A tryptophan flanked by two phenylalanines stood out on one strand of the target, a DUF2188 domain-containing protein from Luteimonas. The site also included a glycine-rich loop and several charged residues, and the binder facing it was an antibody Fv. All structures and binding outcomes here were predicted by computation, not measured.

Target sequence: MSGSILRLLRSGGGWQLLDGETPIFWFPERAKGLEIAQLMAEARALNHGEPVTVQAQTDDGELETLATPGVA

Starting antibody: VH: QITLKESGPTLVKPTQTLTLTCTFSGFSLATNTFVASWIRQPPGKALEWLASIASDDDKDNNPSLKSRLTVTKDTSKNQVVLTMTNMDPVDTATYYCARVEFEPFQHIGMGIWGQGTLVTVSS VL: DIQMTQSPSSLSTSVGDRVTITCRASQDISNYLAWYQQKPGKAPKLLIYAADNLYSGVASRFSGSGSGTDFTFTISSLQPEDVATYFCQQDYTEVITFGQGTKLEIK

Predicted complex (target, then binder):
């Protein structure tokens, strides 16, 4: 496996965090979703040394790639 | 308990702008995390979602109506406001506001609704 | 947009009967499906969320099942107060969509 992807997508009037294709946590507020996604990505990068891509849906419905936590 | 009430005009002429207000009672928009939604239902037809707004001012509009819709909140009045431009007779519907229910990390659904307000668009 | 198609569009059955209503999504929506009850002149009432979870205060005769594209709503034993229109709703994508409804009546 070359890396993992965490996506934060609009759902139900709020934000759904997906681990790959698997929904895991839902948030009413985007900022909280991003905070948790970044924390998970940091933890995985530290524990496994694999790149973790964090993506979030923009106002236009597109995906924006955020800073990828890794070796910091 | 927690109640929502829609208010605004019940009769609107074609091309006019509709403004509807959803007033929350028993729940403070200023101090709580929330998501509120606007939904309409033409007589005898399916429900149609219009827009949502969250406590952090994040907004989401139905793309089929996006250029016509504005959703805002006024936490000092405990209100969420929908504005819809260029009204047409096909927009005749009962308009509802609703609060999205959730638990930590878990979406539920629209569990608290206002009674609805019928808006008729006619010349 | 995700289209939600309910079947049947109307149903007439007897008190005590088991009622089954189905909802089909035009694409995979995982378990992001809710069921609502709506009586004439009233707002919808949430019954089932996440396909199979009973919402707080809802009678246990109501249930849901399914995932992906095919979902089922069941009333185990129809009561007179269950006469209503029932809607499914998906919120898997940014655009929330509802089924066209199933009108339930008693013979």
């Amino acid at each position: 496996m070359s890396g993992s992807i965490l996506r934060l997508l609009r759902s139900g009037g709020g934000w759904q965090l997906l681990d790959g294709e698997t929904p895991i946590f839902w948030f009413p507020e985007r900022a909280k979703g991003l905070e948790i996604a970044q924390l998970m990505a940091e933890a995985r990068a530290l524990n496994h040394g694999e790149p973790v891509t964090v993506q979030a849906q923009t106002d236009d419905g597109e995906l924006e790639t955020l800073a990828t936590p890794g070796v910091a | 308990q927690i109640t929502l009430k829609e208010s605004g005009p019940t009769l609107v002429k074609p091309t006019q702008t509709l403004t509807l207000t959803c007033t929350f009672s028993g729940f403070s928009l200023a101090t709580n995390t929330f998501v509120a939604s606007w939904i309409r239902q033409p007589p005898g037809k399916a429900l149609e979602w219009l827009a949502s707004i969250a406590s952090d001012d994040d907004k989401d509009n139905n793309p089929s109506l996006k250029s016509r819709l504005t959703v805002t909140k006024d936490t000092s009045k405990n209100q969420v406001v929908l504005t819809m431009t260029n009204m047409d007779p096909v927009d005749t519907a009962t308009y509802y506001c609703a609060r999205v229910e959730f638990e930590p990390f878990q979406h539920i659904g629209m569990g608290i609704w206002g009674q609805g307000t019928l808006v008729t668009v006619s010349s | 947009d995700i289209q939600m198609t309910q079947s049947p569009s109307s149903l007439s059955t007897s008190v005590g009967d088991r009622v089954t209503i189905t909802c089909r999504a035009s694409q995979d929506i995982s378990n992001y499906l809710a069921w609502y009850q709506q009586k004439p002149g009233k707002a919808p009432k949430l019954l089932i969320y996440a396909a199979d979870n009973l919402y707080s205060g809802v009678a246990s005769r109501f249930s849901g099942s399914g995932s992906g594209t095919d979902f089922t709503f069941t009333i185990s034993s129809l009561q007179p107060e269950d006469v209503a229109t029932y809607f499914c709703q998906q919120d898997y994508t940014e655009v929330i969509t509802f089924g066209q409804g199933t009108k339930l009546e008693i013979k």

Residues are numbered sequentially along each chain rather than by an antibody scheme. Each variant was made from, and compared with, the best design so far, called the parent.

## Variant 1: heavy-chain 54, light-chain 94

The change was heavy-chain Ala54→Met with light-chain Glu94→Asn, and the predicted hold on the target became far looser.

In the parent, Ala54 in CDR-H2 grazed target Pro28, while Glu94 in CDR-L3 lay against target Arg10. The variant could not be placed reliably on the target, so its contacts were unknown. Methionine may have been too bulky, or removing a negative charge beside the arginine may have hurt. Neither mutation was kept.

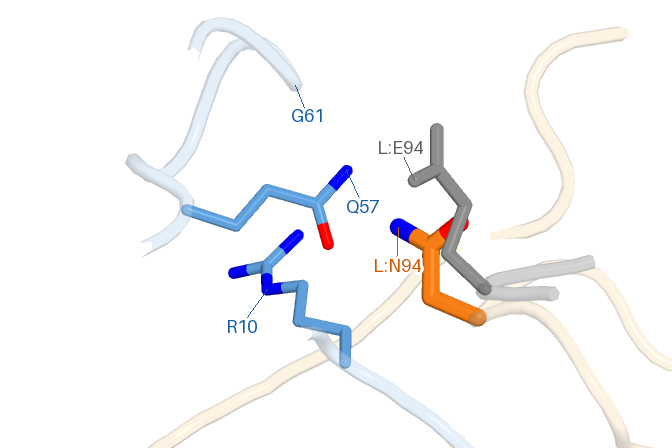
Light-chain Glu94→Asn near target Arg10, Gln57 and Gly61, with the old side chain in gray, the new one in orange and target residues in blue. Only one of the repeated predictions is pictured each time, with dashes for its possible hydrogen bonds; the text goes by what most predictions agree on, which may be fewer bonds.

## Variant 2: heavy-chain 102 and 104

Heavy-chain Phe102→Trp and Pro104→Glu were evaluated together, and the result was a tighter predicted binder than the parent.

Both sat in CDR-H3. Tryptophan rested on target Trp26 and Pro28, as phenylalanine had, whereas neither residue at 104 made a lasting contact. Heavy-chain Val100 gained packing against target Trp26, and light-chain Tyr32 lost its contact with target Pro23. The broader ring plausibly covered the hydrophobic patch better, although replacing proline could also have let the loop settle differently. Both mutations were carried forward.

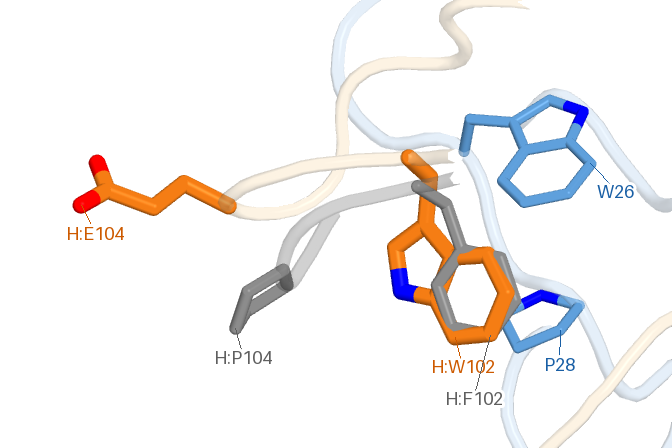
Heavy-chain Phe102→Trp and Pro104→Glu with target Trp26 and Pro28.

## Variant 3: light-chain 32 and 96

The light-chain Tyr32→Phe and Ile96→Leu variant was predicted to bind about as well as the parent.

In CDR-L1, Phe32 stayed against target Gln16 and also reached Pro23. In CDR-L3, Leu96 only brushed target Gly12 and Gly13, where isoleucine had packed against Gly12. Heavy-chain Asp56 lost its hydrogen bond to the backbone of target Arg30. These shifts either mattered little or cancelled out, and the parent was retained.

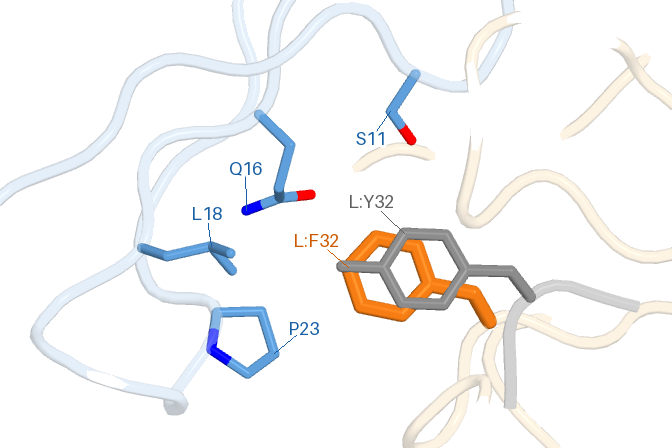
Light-chain Tyr32→Phe with target Ser11, Gln16, Leu18 and Pro23.

## Variant 4: heavy-chain 56, light-chain 93

Heavy-chain Asp56→His with light-chain Thr93→Trp pushed predicted binding downward.

Despite their like charges, Asp56 in CDR-H2 had packed against target Glu29, and it had made hydrogen bonds involving backbone atoms with Glu29 and Arg30. Histidine kept only a faint contact with Glu29. Trp93 reached target Leu9 and Leu18, where threonine had skimmed Arg10 and Ser11, but light-chain Glu94 came away from Arg10. The new hydrophobic contacts apparently could not make up for the losses, and the variant was dropped.

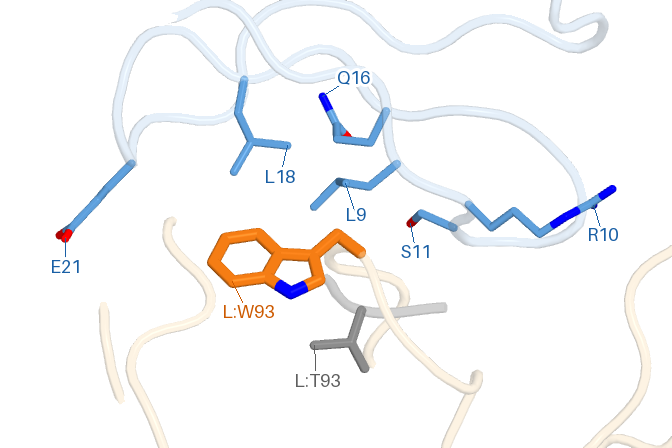
Light-chain Thr93→Trp near target Leu9, Arg10, Ser11 and Leu18, with the parent overlaid on the variant's pose.

## Variant 5: light-chain 96

The change was light-chain Ile96→Leu alone, and the modelled hold was neither tighter nor looser.

Packing against target Gly12 gave way to a glancing touch on Gly13. The position seemed to tolerate either of these equally sized hydrophobic side chains. Isoleucine stayed.

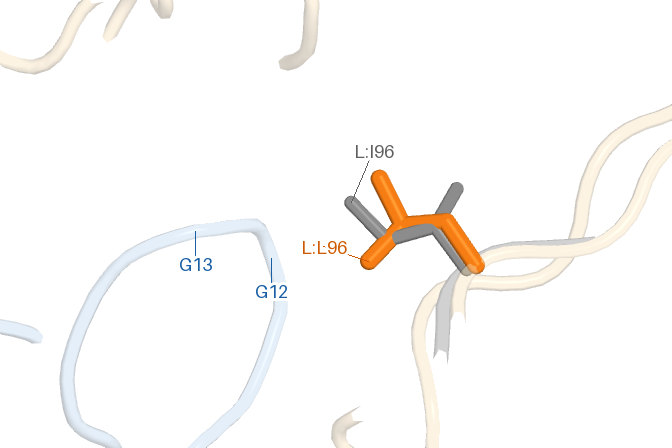
Light-chain Ile96→Leu beside target Gly12 and Gly13.

## Variant 6: heavy-chain 33 and 107

Under evaluation were heavy-chain Thr33→Glu and His107→Leu, which gave a tighter predicted binder than the parent.

Glu33 in CDR-H1 kept threonine's packing against target Pro28 and Glu29, but brought a like charge close to the latter. Leu107 in CDR-H3 remained on target Trp26 while giving up histidine's packing and hydrogen bond at Gly12. These contacts did not readily explain the gain. A nonpolar side chain may have suited Trp26 better, but neither mutation was tested alone. Both entered the parent.

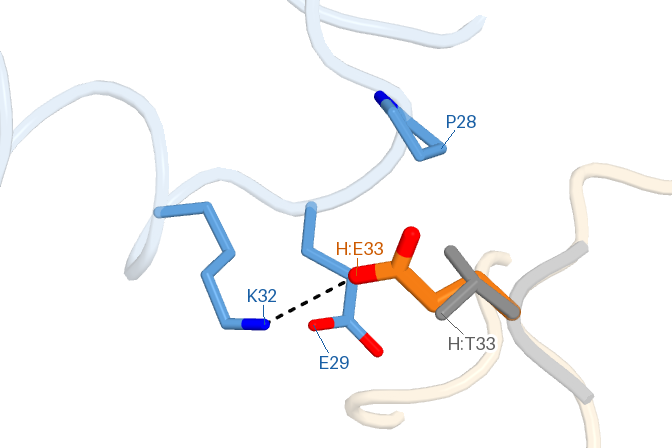
Heavy-chain Thr33→Glu with target Pro28, Glu29 and Lys32.

## Variant 7: heavy-chain 35 and 54

The heavy-chain Val35→Gln and Ala54→Phe variant was predicted to bind far worse.

Val35 in CDR-H1 had nestled against target Gly13 and Pro28, with Ala54 just touching the same proline. No dependable bound arrangement emerged, and the variant was discarded. As with methionine earlier, a large residue at 54 accompanied the loss of the pose, suggesting limited room there. A polar glutamine in valine's place could also have been responsible.

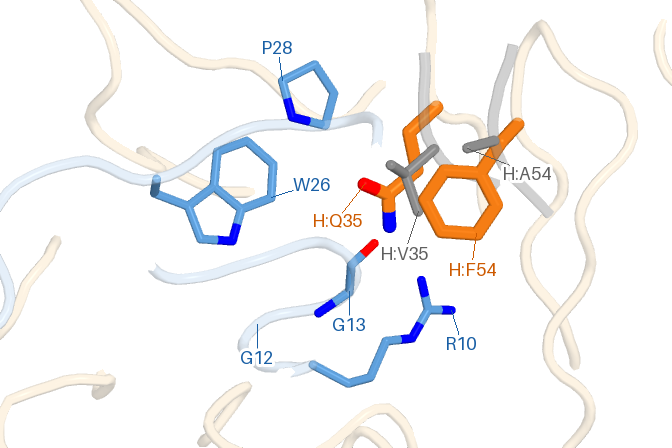
Heavy-chain Val35→Gln and Ala54→Phe with target Arg10, Gly12, Gly13, Trp26 and Pro28.

## Variant 8: heavy-chain 58, light-chain 93

Together, heavy-chain Asp58→Pro and light-chain Thr93→Gln moved computed binding downward.

Asp58 in CDR-H2 had formed a salt bridge with target Arg10, and had both hydrogen-bonded to and packed against Trp15. Proline, whose side chain offers neither charge nor hydrogen bonds, hardly reached Arg10, and heavy-chain Asp60 lost its packing there too. Gln93 gained a backbone-to-backbone hydrogen bond with target Gly12, which probably could not offset the missing aspartate. The parent stood.

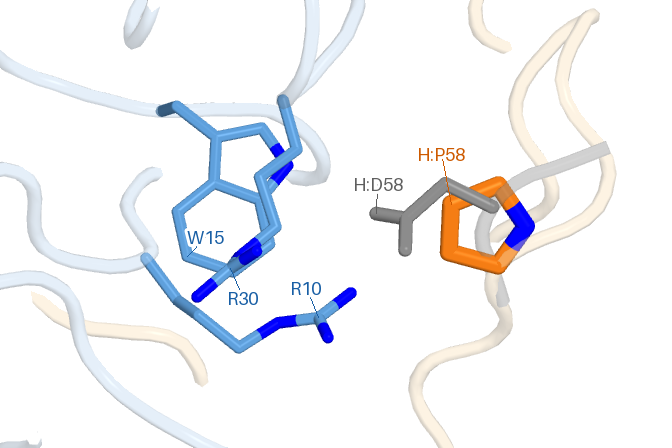
Heavy-chain Asp58→Pro with target Arg10, Trp15 and Arg30.

## Variant 9: heavy-chain 55, light-chain 96

The change was heavy-chain Ser55→Gly with light-chain Ile96→Glu, and the expected effect was a looser hold.

Glycine removed the CDR-H2 serine's hydrogen bond to target Glu29. Heavy-chain Glu33 also lost its packing against Glu29, heavy-chain Asp56 its bond to target Arg30, and light-chain Asp91 its packing against target Gly12. Glu96 still lay against Gly12 and added a hydrogen bond to the Gly13 backbone. A more flexible CDR-H2, or the cost of partly burying a charge, could account for the decline. Neither mutation was kept.

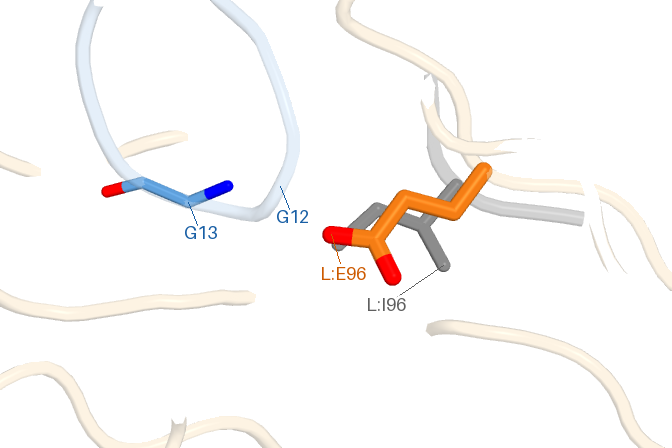
Light-chain Ile96→Glu beside target Gly12 and Gly13.

## Variant 10: heavy-chain 55 and light-chain 96 revisited

Heavy-chain Ser55→Thr was evaluated with light-chain Ile96→Leu, and the result was a far looser predicted binder.

Thr55 preserved the hydrogen bond to target Glu29, and Leu96 packed against target Gly12. Yet heavy-chain Glu33 and Asp56 and light-chain Asp91 lost the same contacts as in variant 9. Because Ile96→Leu alone had been neutral in an earlier parent, threonine was the likelier cause, perhaps because its extra methyl group displaced its neighbours. The parent was retained.

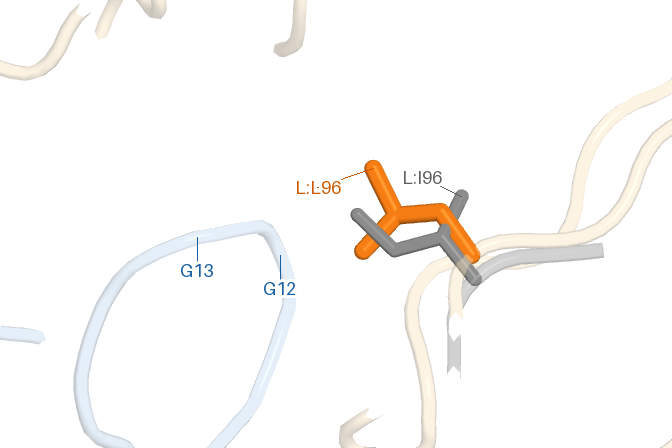
Light-chain Ile96→Leu with target Gly12 and Gly13.

## Variant 11: heavy-chain 52 and 105

The heavy-chain Ser52→Glu and Phe105→Tyr variant was computed to bind far worse.

Ser52 in CDR-H2 had scarcely met target Gly13. Glutamate packed against it, hydrogen-bonded to its backbone and formed a salt bridge with target Arg10. Tyr105 in CDR-H3 kept phenylalanine's packing against target Phe25 and Phe27 and its backbone pairing with Trp26. The contacts therefore did not explain the drop. Burying a carboxylate or hydroxyl can cost more than new bonds repay, which was one possibility. The variant was set aside.

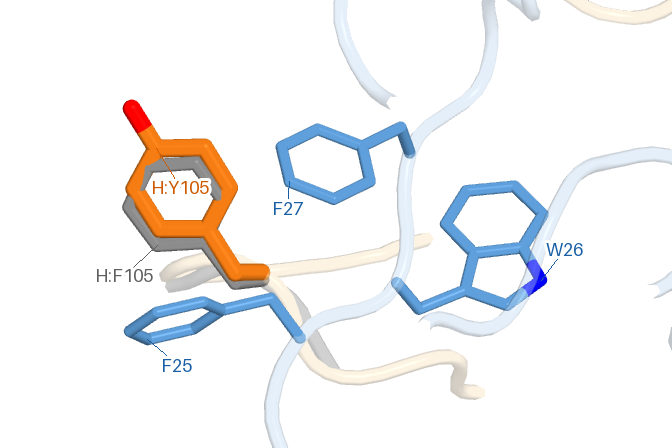
Heavy-chain Phe105→Tyr with target Phe25, Trp26 and Phe27.

## Variant 12: heavy-chain 60 and 107

Heavy-chain Asp60→Glu with Leu107→Trp pushed predicted binding sharply downward.

Glu60 in CDR-H2 retained aspartate's packing and salt bridge with target Arg10. Trp107 stayed on target Trp26 and regained the Gly12 contacts that histidine had once made. Nothing in these contacts accounted for the loss, though either larger side chain might have strained the fit. Neither was carried forward.

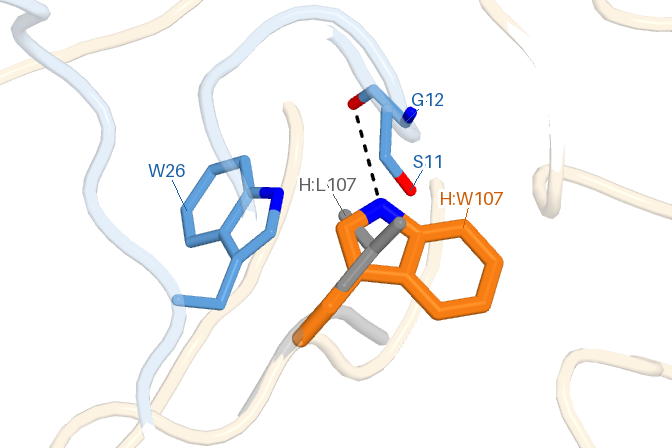
Heavy-chain Leu107→Trp with target Ser11, Gly12 and Trp26.

## Variant 13: heavy-chain 60

The change was heavy-chain Asp60→Tyr, and the predicted hold became tighter.

Tyrosine gave up the salt bridge with target Arg10 but still packed against that residue and extended to target Asp59. An aromatic ring can lie along an arginine, and heavy-chain Asp58 still supplied a countercharge, so the added surface was plausibly worth more than another acid. Made alone, this mutation could be credited with the gain, and it joined the parent.

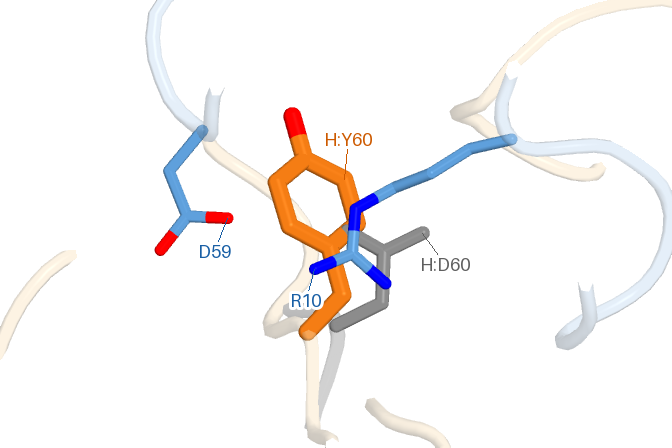
Heavy-chain Asp60→Tyr with target Arg10 and Asp59.

## Variant 14: heavy-chain 55 and 60

Evaluating heavy-chain Ser55→Asn with Tyr60→Asp yielded a far looser predicted binder than the parent.

The reversion restored the salt bridge with target Arg10 and lost the Asp59 contact, presumably undoing the previous gain. Asn55 kept serine's contacts with target Glu29, but heavy-chain Glu33 lost its packing there, and heavy-chain Asp56 lost hydrogen bonds to target Glu29 and Arg30. Every replacement of Ser55 had coincided with disruption of these neighbours, suggesting that serine helped position them. The variant was dropped.

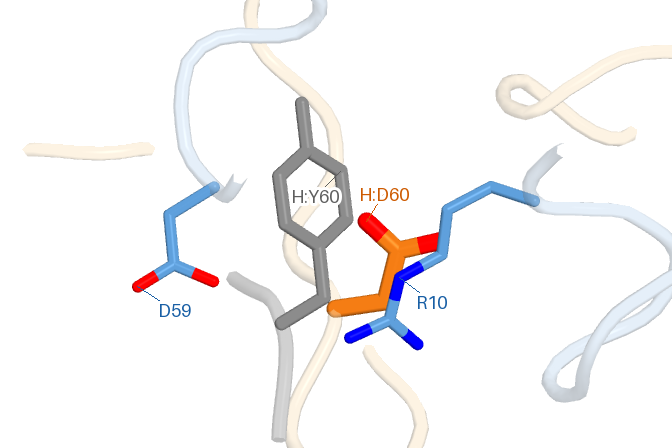
Heavy-chain Tyr60→Asp with target Arg10 and Asp59.

## Variant 15: heavy-chain 34

The heavy-chain Phe34→Tyr variant was predicted to bind about as well as the parent.

Either ring at this CDR-H1 position made only marginal contact with target Pro28, so the added hydroxyl apparently had little to offer. Phenylalanine stayed.

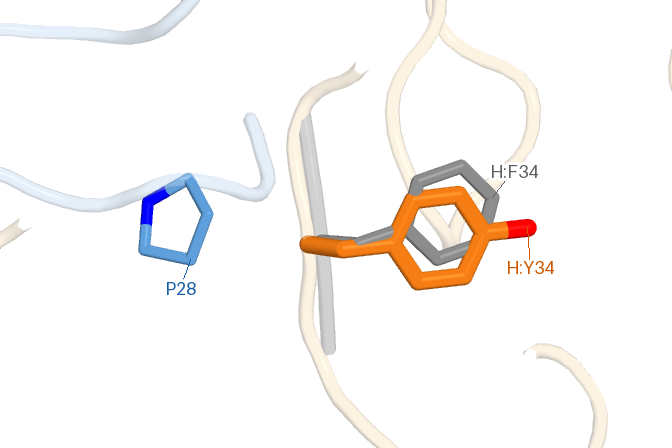
Heavy-chain Phe34→Tyr near target Pro28.

## What the predictions favored

The best design was variant 13, carrying heavy-chain Thr33→Glu, Asp60→Tyr, Phe102→Trp, Pro104→Glu and His107→Leu, with the light chain unchanged. It was predicted to bind far better than the starting antibody, through a confidently modelled interface.

Final antibody: VH: QITLKESGPTLVKPTQTLTLTCTFSGFSLATNEFVASWIRQPPGKALEWLASIASDDDKYNNPSLKSRLTVTKDTSKNQVVLTMTNMDPVDTATYYCARVEWEEFQLIGMGIWGQGTLVTVSS VL: DIQMTQSPSSLSTSVGDRVTITCRASQDISNYLAWYQQKPGKAPKLLIYAADNLYSGVASRFSGSGSGTDFTFTISSLQPEDVATYFCQQDYTEVITFGQGTKLEIK

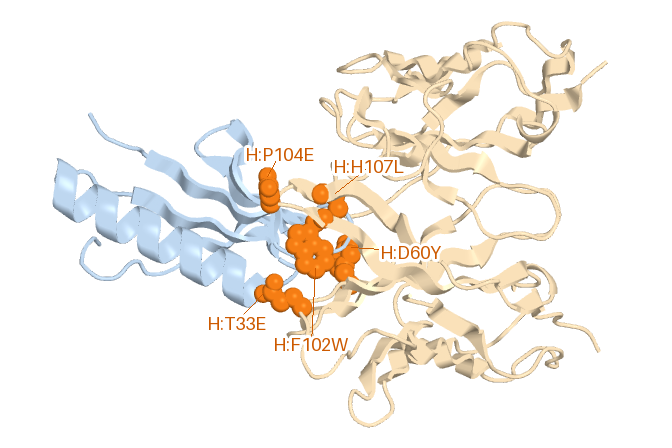
The whole final complex, with the target in pale blue, the antibody in pale orange and side chains that differ from the start as orange spheres.

The predictions favored hydrophobic cover for target Phe25 through Pro28, supplied by heavy-chain Val35, Val100, Trp102, Phe105 and Leu107, although Trp102 and Leu107 each arrived with a partner mutation. Around target Arg10, they favored an aspartate at heavy-chain 58 for the salt bridge and a tyrosine at 60 for packing. At target Glu29 and Arg30, the preferred partners were the small hydrogen-bonding residues heavy-chain Ser55 and Asp56. The target's glycine-rich loop was met by the backbone of light-chain Asp91 and an aliphatic side chain at light-chain 96.

The evidence on what to avoid came from paired mutations and was less certain. The predictions disfavored variants that put bulk at heavy-chain 54, replaced heavy-chain Ser55, Asp56 or Asp58, or placed glutamate or tryptophan against the glycine-rich loop. Overall, they favored close packing that preserved the CDR-H2 hydrogen bonds over simply adding polar contacts.